# Refining a nanobody against ribonuclease VapC

The target was VapC, a bacterial ribonuclease belonging to a family of toxins from toxin–antitoxin systems. The binder was a 124-residue nanobody, numbered sequentially along its chain rather than by an antibody convention.

Target sequence: MLVLADTTVLIDYLRNAPSAERLERLLVRGDVVCTTAINIEEIVRGLRSAERGVATRLVAGLVIVPLGAREGWQAGAWRSHFGARGTTLSQAHCLIAAAALSADALLATGNPKDFPMTEIVVEHWPVGR

Starting nanobody: DVQLVESGGGLVHPGGSLRLSCAASGRTSDLFVMGWFRQAPGKDREFVAAILWFSGSTYYADSVQGRFTISRDNDKNSVYLQMNSLKPEDTAVYYCAASETLRNTLLAENYDYWGRGTQVTVSS

Backbone model:
Amino acid sequence: MLVLADTTVLIDYLRNAPSAERLERLLVRGDVVCTTAINIEEIVRGLRSAERGVATRLVAGLVIVPLGAREGWQAGAWRSHFGARGTTLSQAHCLIAAAALSADALLATGNPKDFPMTEIVVEHWPVGR
Amino acid sequence: DVQLVESGGGLVHPGGSLRLSCAASGRTSDLFVMGWFRQAPGKDREFVAAILWFSGSTYYADSVQGRFTISRDNDKNSVYLQMNSLKPEDTAVYYCAASETLRNTLLAENYDYWGRGTQVTVSS
Repeated sequence: MLVLADTTVLIDYLRNAPSAERLERLLVRGDVVCTTAINIEEIVRGLRSAERGVATRLVAGLVIVPLGAREGWQAGAWRSHFGARGTTLSQAHCLIAAAALSADALLATGNPKDFPMTEIVVEHWPVGR
Repeated sequence: DVQLVESGGGLVHPGGSLRLSCAASGRTSDLFVMGWFRQAPGKDREFVAAILWFSGSTYYADSVQGRFTISRDNDKNSVYLQMNSLKPEDTAVYYCAASETLRNTLLAENYDYWGRGTQVTVSS
């Protein structure tokens, strides 16, 4: 099964690795884990200097789902649909969800409420504080 | 490059114990996982145990769970495999392996660096 790891899941591993075992176990056991360029940008934006080496090695083991025109159309449709119903979704979340849809991936996130669209499977991975 | 050197193999009776060592040298700061594989005559190389360098987490093949313990010494860039309650079916050449990434570490083809192996023989 293909899993798309959201930013919150990846940061949880970098900062809480002994207790953030679910991502690690998937990678060790050969499940394919993917993410997007948006998730990488979000990690790098908040990256601590001591985390750079490990973050580079973690990302090297992930598959990067590209964001093309199809993902843009889908993300725009979701933002318009939910906005018309009073729910403002971010551009980033809608593009990440579109990548999950295109890849037929389960989206693993610490914040499932950010992904209300029902066309994808969203799994809540509680993250540490 | 990374070089891996195993030691500690030998001949032991069933129920006995051995401790294998693997010393890593060279560009070891890039390693993410180290582990042990084994190959019995006429069989494919199979996963035994792994330890992740960043998290310290350990993983074991079902056939050795509870009998073998993998550990590490970061100061010496070494990993160890304590093998207890040894059985004749544990007889094999044991290989130390290391990888720079976390990609299906249960499969030998995902490891970048290999030692030459050390023989473990469990015999009455």

The site on VapC was largely helical. It included Tyr13 and Leu14, a stretch from Glu24 to Arg29, and another from Val54 to Gly61, together with the loop residues Ala17, Pro18 and Gly30. The nanobody approached it with all three binding loops, CDR1, CDR2 and CDR3.

Every structure and binding outcome described here came from computation, and none was measured. Each round tested one or more swaps in the working design, meaning the best nanobody found up to that point.

## Round 1: p.Tyr59Phe

Predicted affinity for the p.Tyr59Phe variant stayed about the same. In CDR2, Tyr59 had hydrogen-bonded to the target's Glu24 and rested against its Val28. Phenylalanine, which lacks the hydroxyl, gave up the bond but kept the Val28 contact, while the binder's Phe32 gained a contact with target Leu58. The hydroxyl therefore seemed dispensable, perhaps because the binder's Ser55 and Ser57 also bonded to Glu24. The working design kept tyrosine.

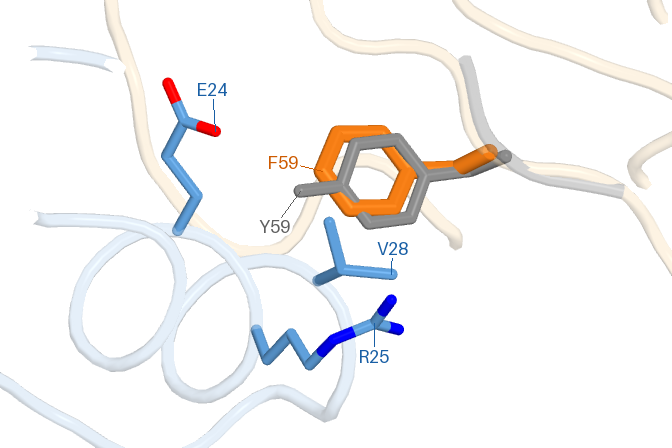
The p.Tyr59Phe swap near target Glu24, Arg25 and Val28, with the old side chain in gray, the new one in orange and target residues in blue. These views use one predicted model apiece and draw its polar contacts as dashes; some don't hold up in repeat predictions, and the text doesn't count them.

## Round 2: p.Phe32Glu/p.Thr105Tyr

Modeling suggested that, upon p.Phe32Glu/p.Thr105Tyr, the binder lost much of its affinity. Phe32 in CDR1 had lain against target Val54 and Arg57, and Thr105 in CDR3 had formed a main-chain hydrogen bond with target Val28. The variant could not be placed reliably on VapC. A carboxylate beside Val54 might have been costly, as might a bulky ring at position 105, but the two effects could not be separated. Both swaps were discarded.

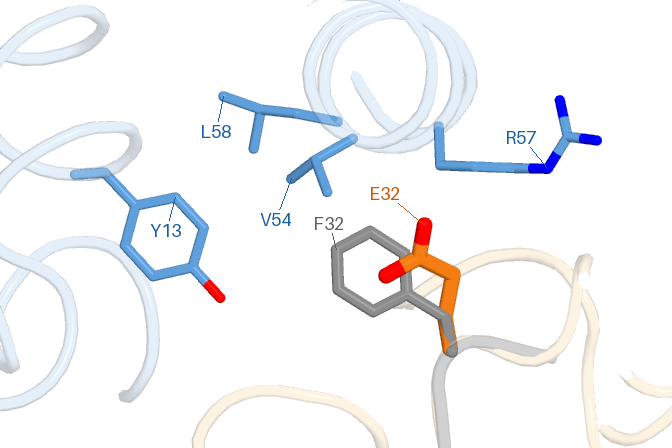
The p.Phe32Glu swap, overlaid on the earlier design's pose, with target Tyr13, Val54, Arg57 and Leu58.

## Round 3: p.Leu52Ile

The p.Leu52Ile swap was predicted to make the binder far more potent at binding VapC. Leu52 in CDR2 had touched target Glu24 and Val28, whereas isoleucine touched only Glu24. The binder's Tyr59 and Leu102, however, both gained close contact with that glutamate. Isoleucine has the same volume as leucine but branches nearer the backbone, and this shape may have let its neighbors settle around the target helix. The variant became the working design.

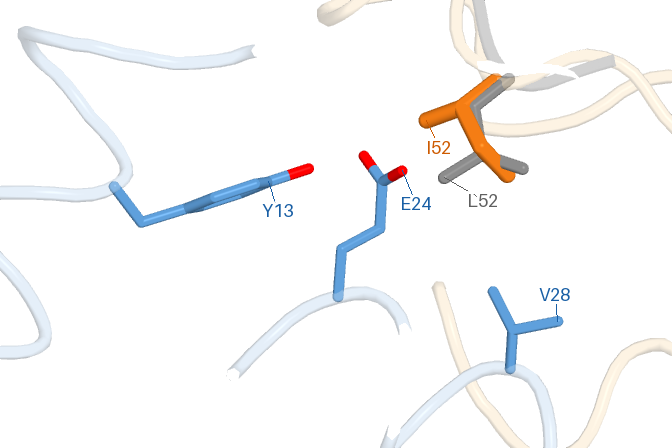
The p.Leu52Ile swap with target Tyr13, Glu24 and Val28.

## Round 4: p.Thr101Leu

According to the model, p.Thr101Leu likely diminished binding. Thr101 in CDR3 had touched target Ala60, and leucine reached Arg57 as well. Elsewhere, the binder's Phe32 gained target Tyr13, but CDR2 lost the contacts of Phe54 with Ala17, Ser55 with Pro18, and Tyr59 with Glu24, although Tyr59 kept its hydrogen bond. The larger side chain may have nudged the nanobody out of its seat. Threonine was retained.

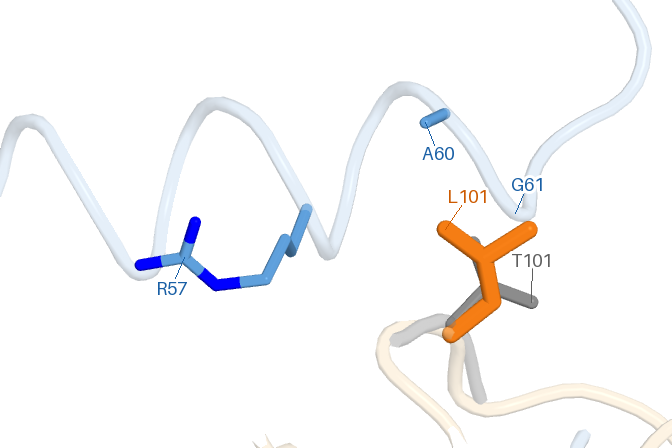
The p.Thr101Leu swap with target Arg57, Ala60 and Gly61.

## Round 5: p.Tyr59Asp

In the predictions, p.Tyr59Asp appeared to compromise binding severely. By this stage Tyr59 lay against target Glu24, Arg25 and Val28 and still hydrogen-bonded to Glu24. With aspartate, no dependable binding mode emerged. The swap removed the ring and would have put a negative charge near the glutamate. Since phenylalanine had been tolerated, the ring probably mattered more than the hydroxyl, with repulsion a possible further cost. Tyrosine stayed.

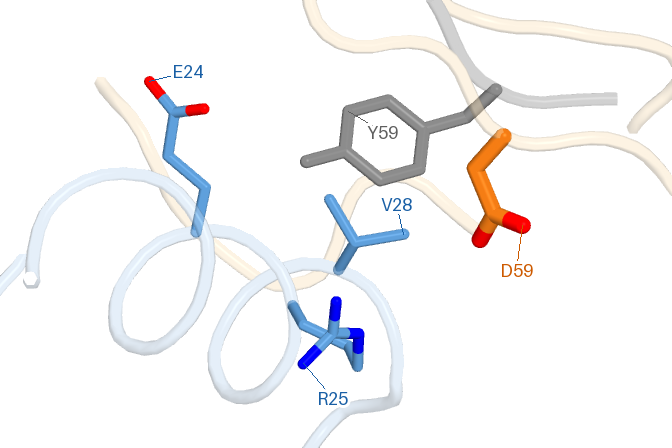
The p.Tyr59Asp swap with target Glu24, Arg25 and Val28.

## Round 6: p.Asp30Trp

In the presence of p.Asp30Trp, modeled binding appeared greatly diminished. Asp30 in CDR1 had formed a salt bridge with target Arg57 in the starting nanobody but only grazed it in the working design. Tryptophan lay against the arginine, and the binder's Phe32 gained target Tyr13, yet Phe54 and Ser55 lost target Ala17 and Pro18. Removing a complementary charge and adding a large ring may both have hurt. The swap was dropped.

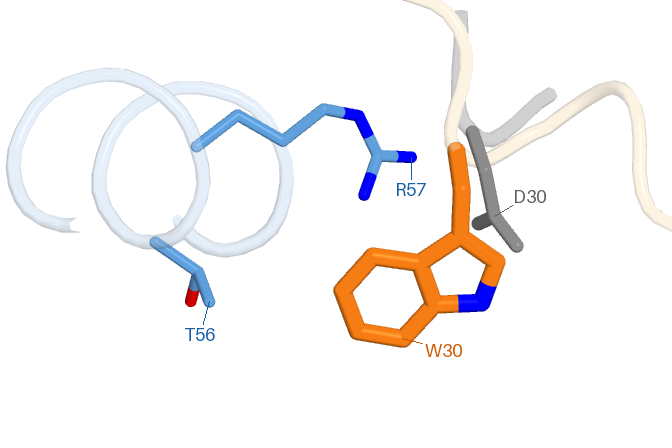
The p.Asp30Trp swap with target Thr56 and Arg57.

## Round 7: p.Phe32Leu

Predicted affinity for the p.Phe32Leu variant fell sharply. The phenylalanine had spanned target Val54, Arg57 and Leu58, but leucine reached only Arg57. Although the binder's Asp30 moved closer to that arginine, CDR2 again lost its close contacts with target Ala17, Pro18 and, through Tyr59, Glu24. Hydrophobicity alone was apparently insufficient, and this patch seemed to need the reach and flat face of a ring. Phe32 was kept.

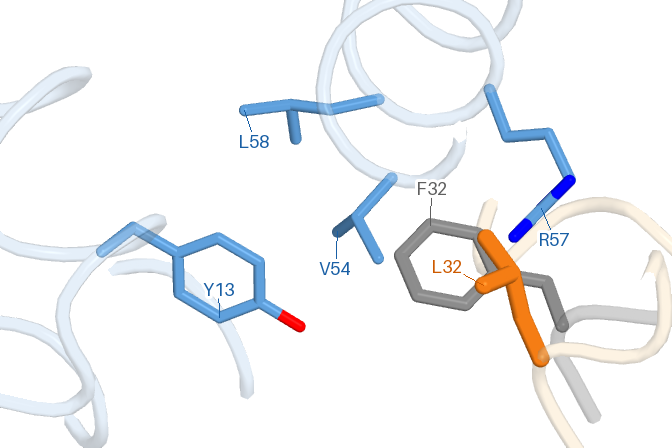
The p.Phe32Leu swap with target Tyr13, Val54, Arg57 and Leu58.

## Round 8: p.Thr101Arg

Modeling suggested that the binder lost affinity upon p.Thr101Arg. Arginine touched target Ala60 just as threonine had, and nothing else shifted, so the contacts did not explain the loss. A positive charge near target Arg57 might have been unfavorable, but the similar result with leucine pointed to size as a shared cause. The working design was unchanged.

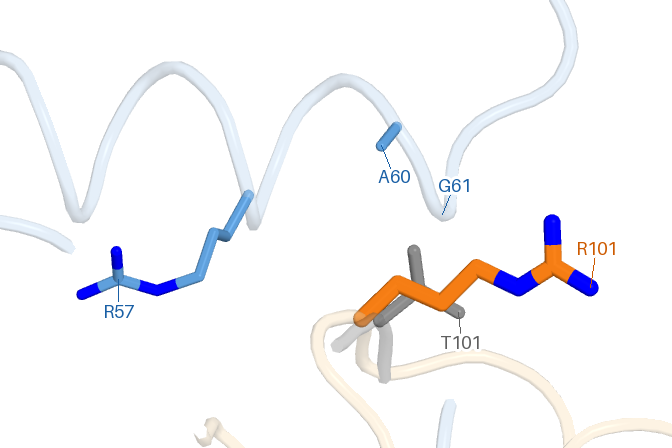
The p.Thr101Arg swap with target Arg57, Ala60 and Gly61.

## Round 9: p.Ser55His

The p.Ser55His swap was predicted to leave the binder less potent. Ser55 in CDR2 had touched target Pro18 and hydrogen-bonded to Glu24. Histidine kept that bond, added another to the backbone of Tyr13, and traded Pro18 for Tyr13 and Asn16. The binder's Phe32 also gained Tyr13, but Phe54 lost target Ala17 and Leu102 lost Glu24. Making room for the ring may have cost more than the new bond repaid, and serine was retained.

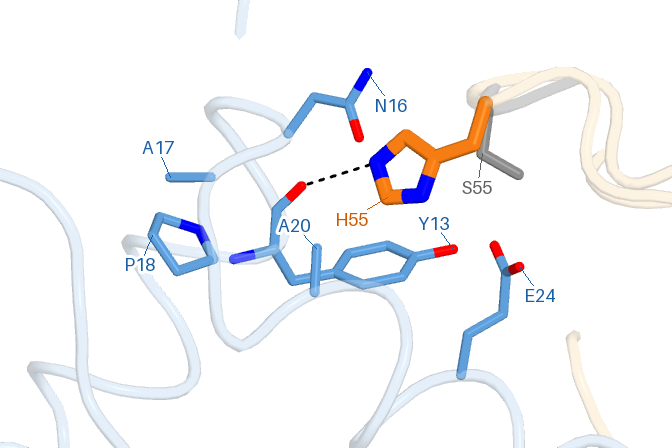
The p.Ser55His swap with target Tyr13, Asn16, Ala17, Pro18, Ala20 and Glu24.

## Round 10: p.Asp30Glu/p.Phe32Leu

From what the model showed, p.Asp30Glu/p.Phe32Leu likely weakened binding greatly. Both positions had faced the target helix bearing Arg57, and the variant had no trustworthy placement from which to read new contacts. Because p.Phe32Leu alone had caused a large predicted loss, the result showed only that a longer acid at position 30 did not rescue it. Neither swap was carried forward.

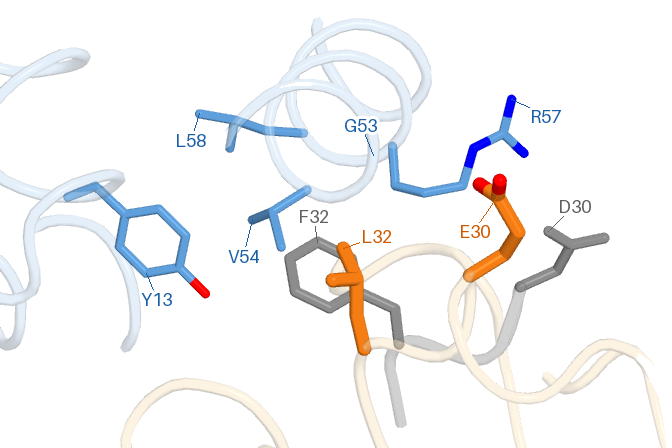
The p.Asp30Glu/p.Phe32Leu swaps with target Tyr13, Gly53, Val54, Arg57 and Leu58.

## Round 11: p.Tyr59Leu/p.Leu102Ile

The p.Tyr59Leu/p.Leu102Ile pair appeared to compromise predicted binding badly. Tyr59 had covered target Glu24, Arg25 and Val28, while Leu102 in CDR3 had met Glu24 and Leu27 on the same helix. The model could not settle on a complex for the variant. Loss of the ring at position 59 would fit the earlier rounds, but altered branching at position 102 could also have contributed. Both swaps were set aside.

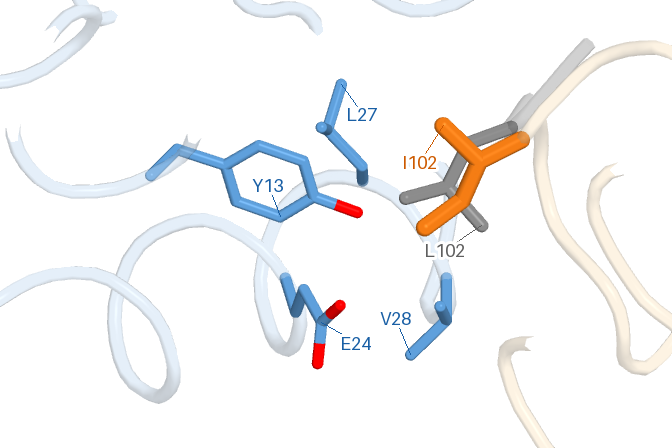
The p.Leu102Ile swap with target Tyr13, Glu24, Leu27 and Val28.

## Round 12: p.Asn104Met

With p.Asn104Met, modeled binding appeared much diminished. Asn104 in CDR3 had made a main-chain hydrogen bond with target Leu27 and touched Gly30, and methionine preserved both. The binder's Leu106 gained target Val28, while Ser55 lost Pro18. These small shifts did not account for so large a loss. Asparagine often stabilizes turns, so it may have supported the shape of the loop. It stayed in the working design.

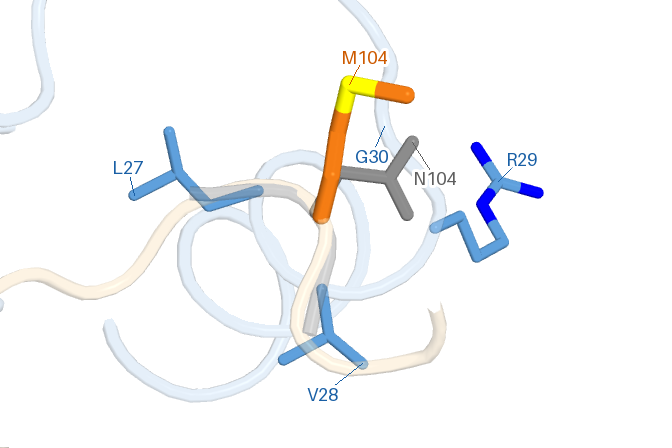
The p.Asn104Met swap with target Leu27, Val28, Arg29 and Gly30.

## Round 13: p.Leu106Tyr

Predicted affinity for the p.Leu106Tyr variant went up. Leu106 in CDR3 had touched only target Arg29. Tyrosine touched Val28 as well, and the binder's Asn104 gained a contact with Arg29. An aromatic ring can lie along an arginine side chain, and its breadth probably covered the end of this helix more fully. The swap joined Ile52 in the working design.

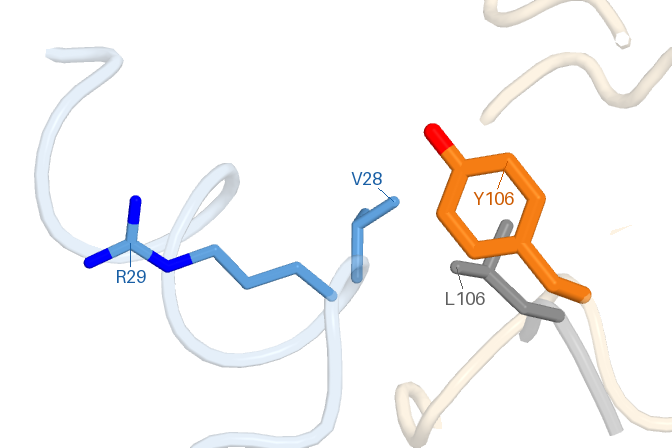
The p.Leu106Tyr swap with target Val28 and Arg29.

## Round 14: p.Leu31Val/p.Thr101Ser

Modeling suggested that, upon p.Leu31Val/p.Thr101Ser, the binder roughly retained its affinity. Valine at CDR1 position 31 only brushed target Arg57, as leucine had, and serine kept threonine's contact with target Ala60. The binder's Phe32 lost target Leu58 without evident penalty. Although the swaps were not separated, the result was consistent with position 101 accepting small side chains more readily than large ones. Neither was adopted.

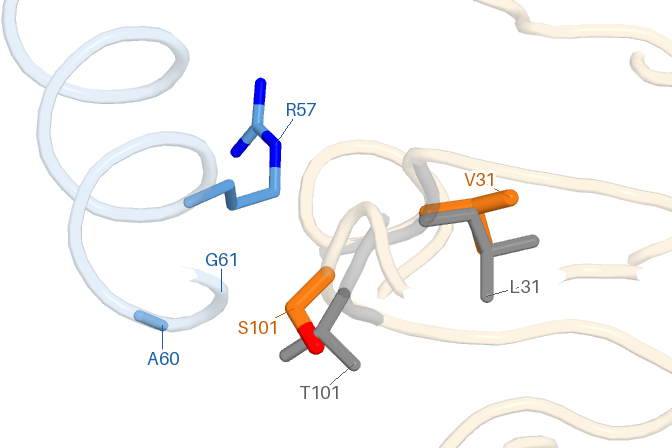
The p.Leu31Val/p.Thr101Ser swaps with target Arg57, Ala60 and Gly61.

## Round 15: p.Asn104Leu

The p.Asn104Leu swap was predicted to render the binder far less potent. Asn104 had bonded through its main chain to target Leu27 and lain against Arg29 and Gly30. With leucine, the complex could not be modeled with confidence. Leucine resembles asparagine in outline but lacks its polar amide. Together with the methionine result, this suggested that a hydrophobic side chain was ill suited here, where the target helix gave way to a loop. Asparagine was kept.

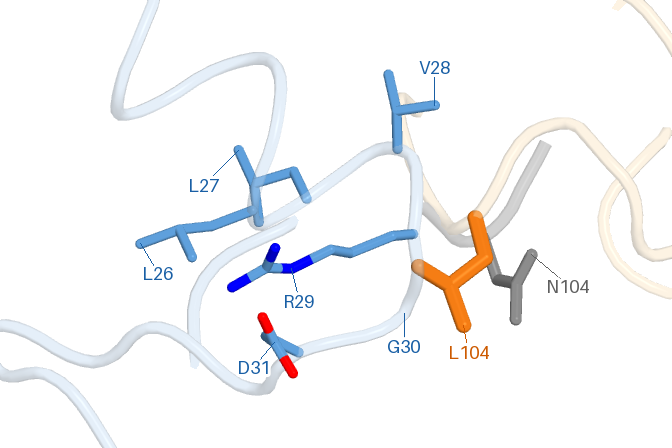
The p.Asn104Leu swap, overlaid on the earlier design's pose, with target residues Leu26 through Asp31.

## Round 16: p.Ile52Leu

According to the model, p.Ile52Leu likely diminished binding. Restoring the original leucine recovered its contact with target Val28 alongside Glu24, and the binder's Asn104 gained a hydrogen bond to the backbone of target Arg29. The added contacts did not explain the decline. Isoleucine had now been preferred in two backgrounds, which suggested that its shape mattered more than touching Val28. Ile52 remained.

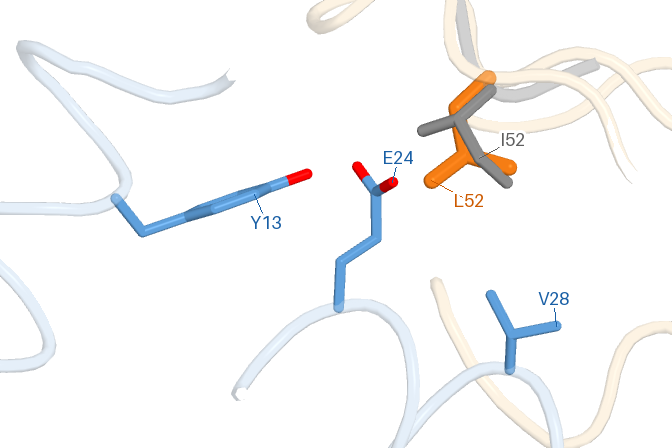
The p.Ile52Leu swap with target Tyr13, Glu24 and Val28.

## Round 17: p.Trp53Leu/p.Thr105Ile

In the predictions, p.Trp53Leu/p.Thr105Ile appeared to boost binding. Neither tryptophan nor leucine at CDR2 position 53 made a lasting contact with VapC. Ile105 kept threonine's main-chain hydrogen bond and its contact with target Val28, which the binder's Leu102 now reached and Tyr106 no longer did. Replacing a hydroxyl with a nonpolar group plausibly suited the valine, but an indirect effect from position 53 could not be excluded. Both swaps were carried forward.

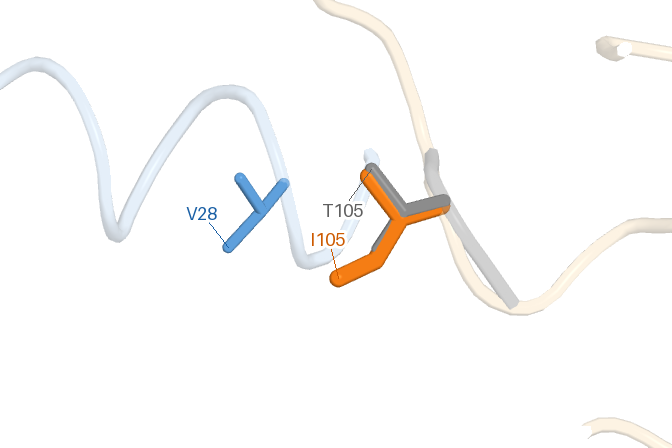
The p.Thr105Ile swap with target Val28.

## The resulting nanobody

The best design overall carried p.Leu52Ile/p.Trp53Leu/p.Thr105Ile/p.Leu106Tyr. Its predicted binding was far better than that of the starting nanobody, and its interface was modeled with confidence.

Final nanobody: DVQLVESGGGLVHPGGSLRLSCAASGRTSDLFVMGWFRQAPGKDREFVAAIILFSGSTYYADSVQGRFTISRDNDKNSVYLQMNSLKPEDTAVYYCAASETLRNIYLAENYDYWGRGTQVTVSS

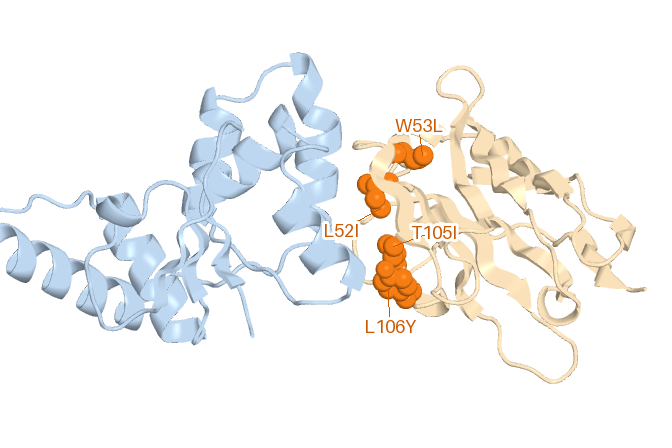
The whole final complex, with VapC in pale blue, the nanobody in pale orange and the side chains that differ from the start as orange spheres.

## What VapC asks of a binder

The predictions favored a close fit around the target's Glu24–Arg29 helix. On the binder, this meant isoleucine at position 52, hydrogen bonds from Ser55 and Ser57 to Glu24, and an aromatic ring at 59, with or without a hydroxyl. In CDR3, Leu102 lay along the helix, while Asn104 and Ile105 bonded through their main chains to target Leu27 and Val28. Tyrosine was preferred to leucine at 106, beside target Arg29. Ile105 was favored only as a pair with Leu53.

On the neighboring surface, the models favored binder Phe32 over target Val54, Arg57 and Leu58. Binder Phe54, which was never varied, covered target Tyr13, Leu14, Ala17 and Val54, and the backbone of binder Ser29 bonded to Arg57 in the final complex.

The predictions argued against larger side chains at binder positions 30, 55 and 101, hydrophobic replacements for Asn104, and removal of the ring at 32 or 59. A new contact at the swapped residue was a poor guide by itself, since several such gains came with lost contacts elsewhere and weaker predicted binding.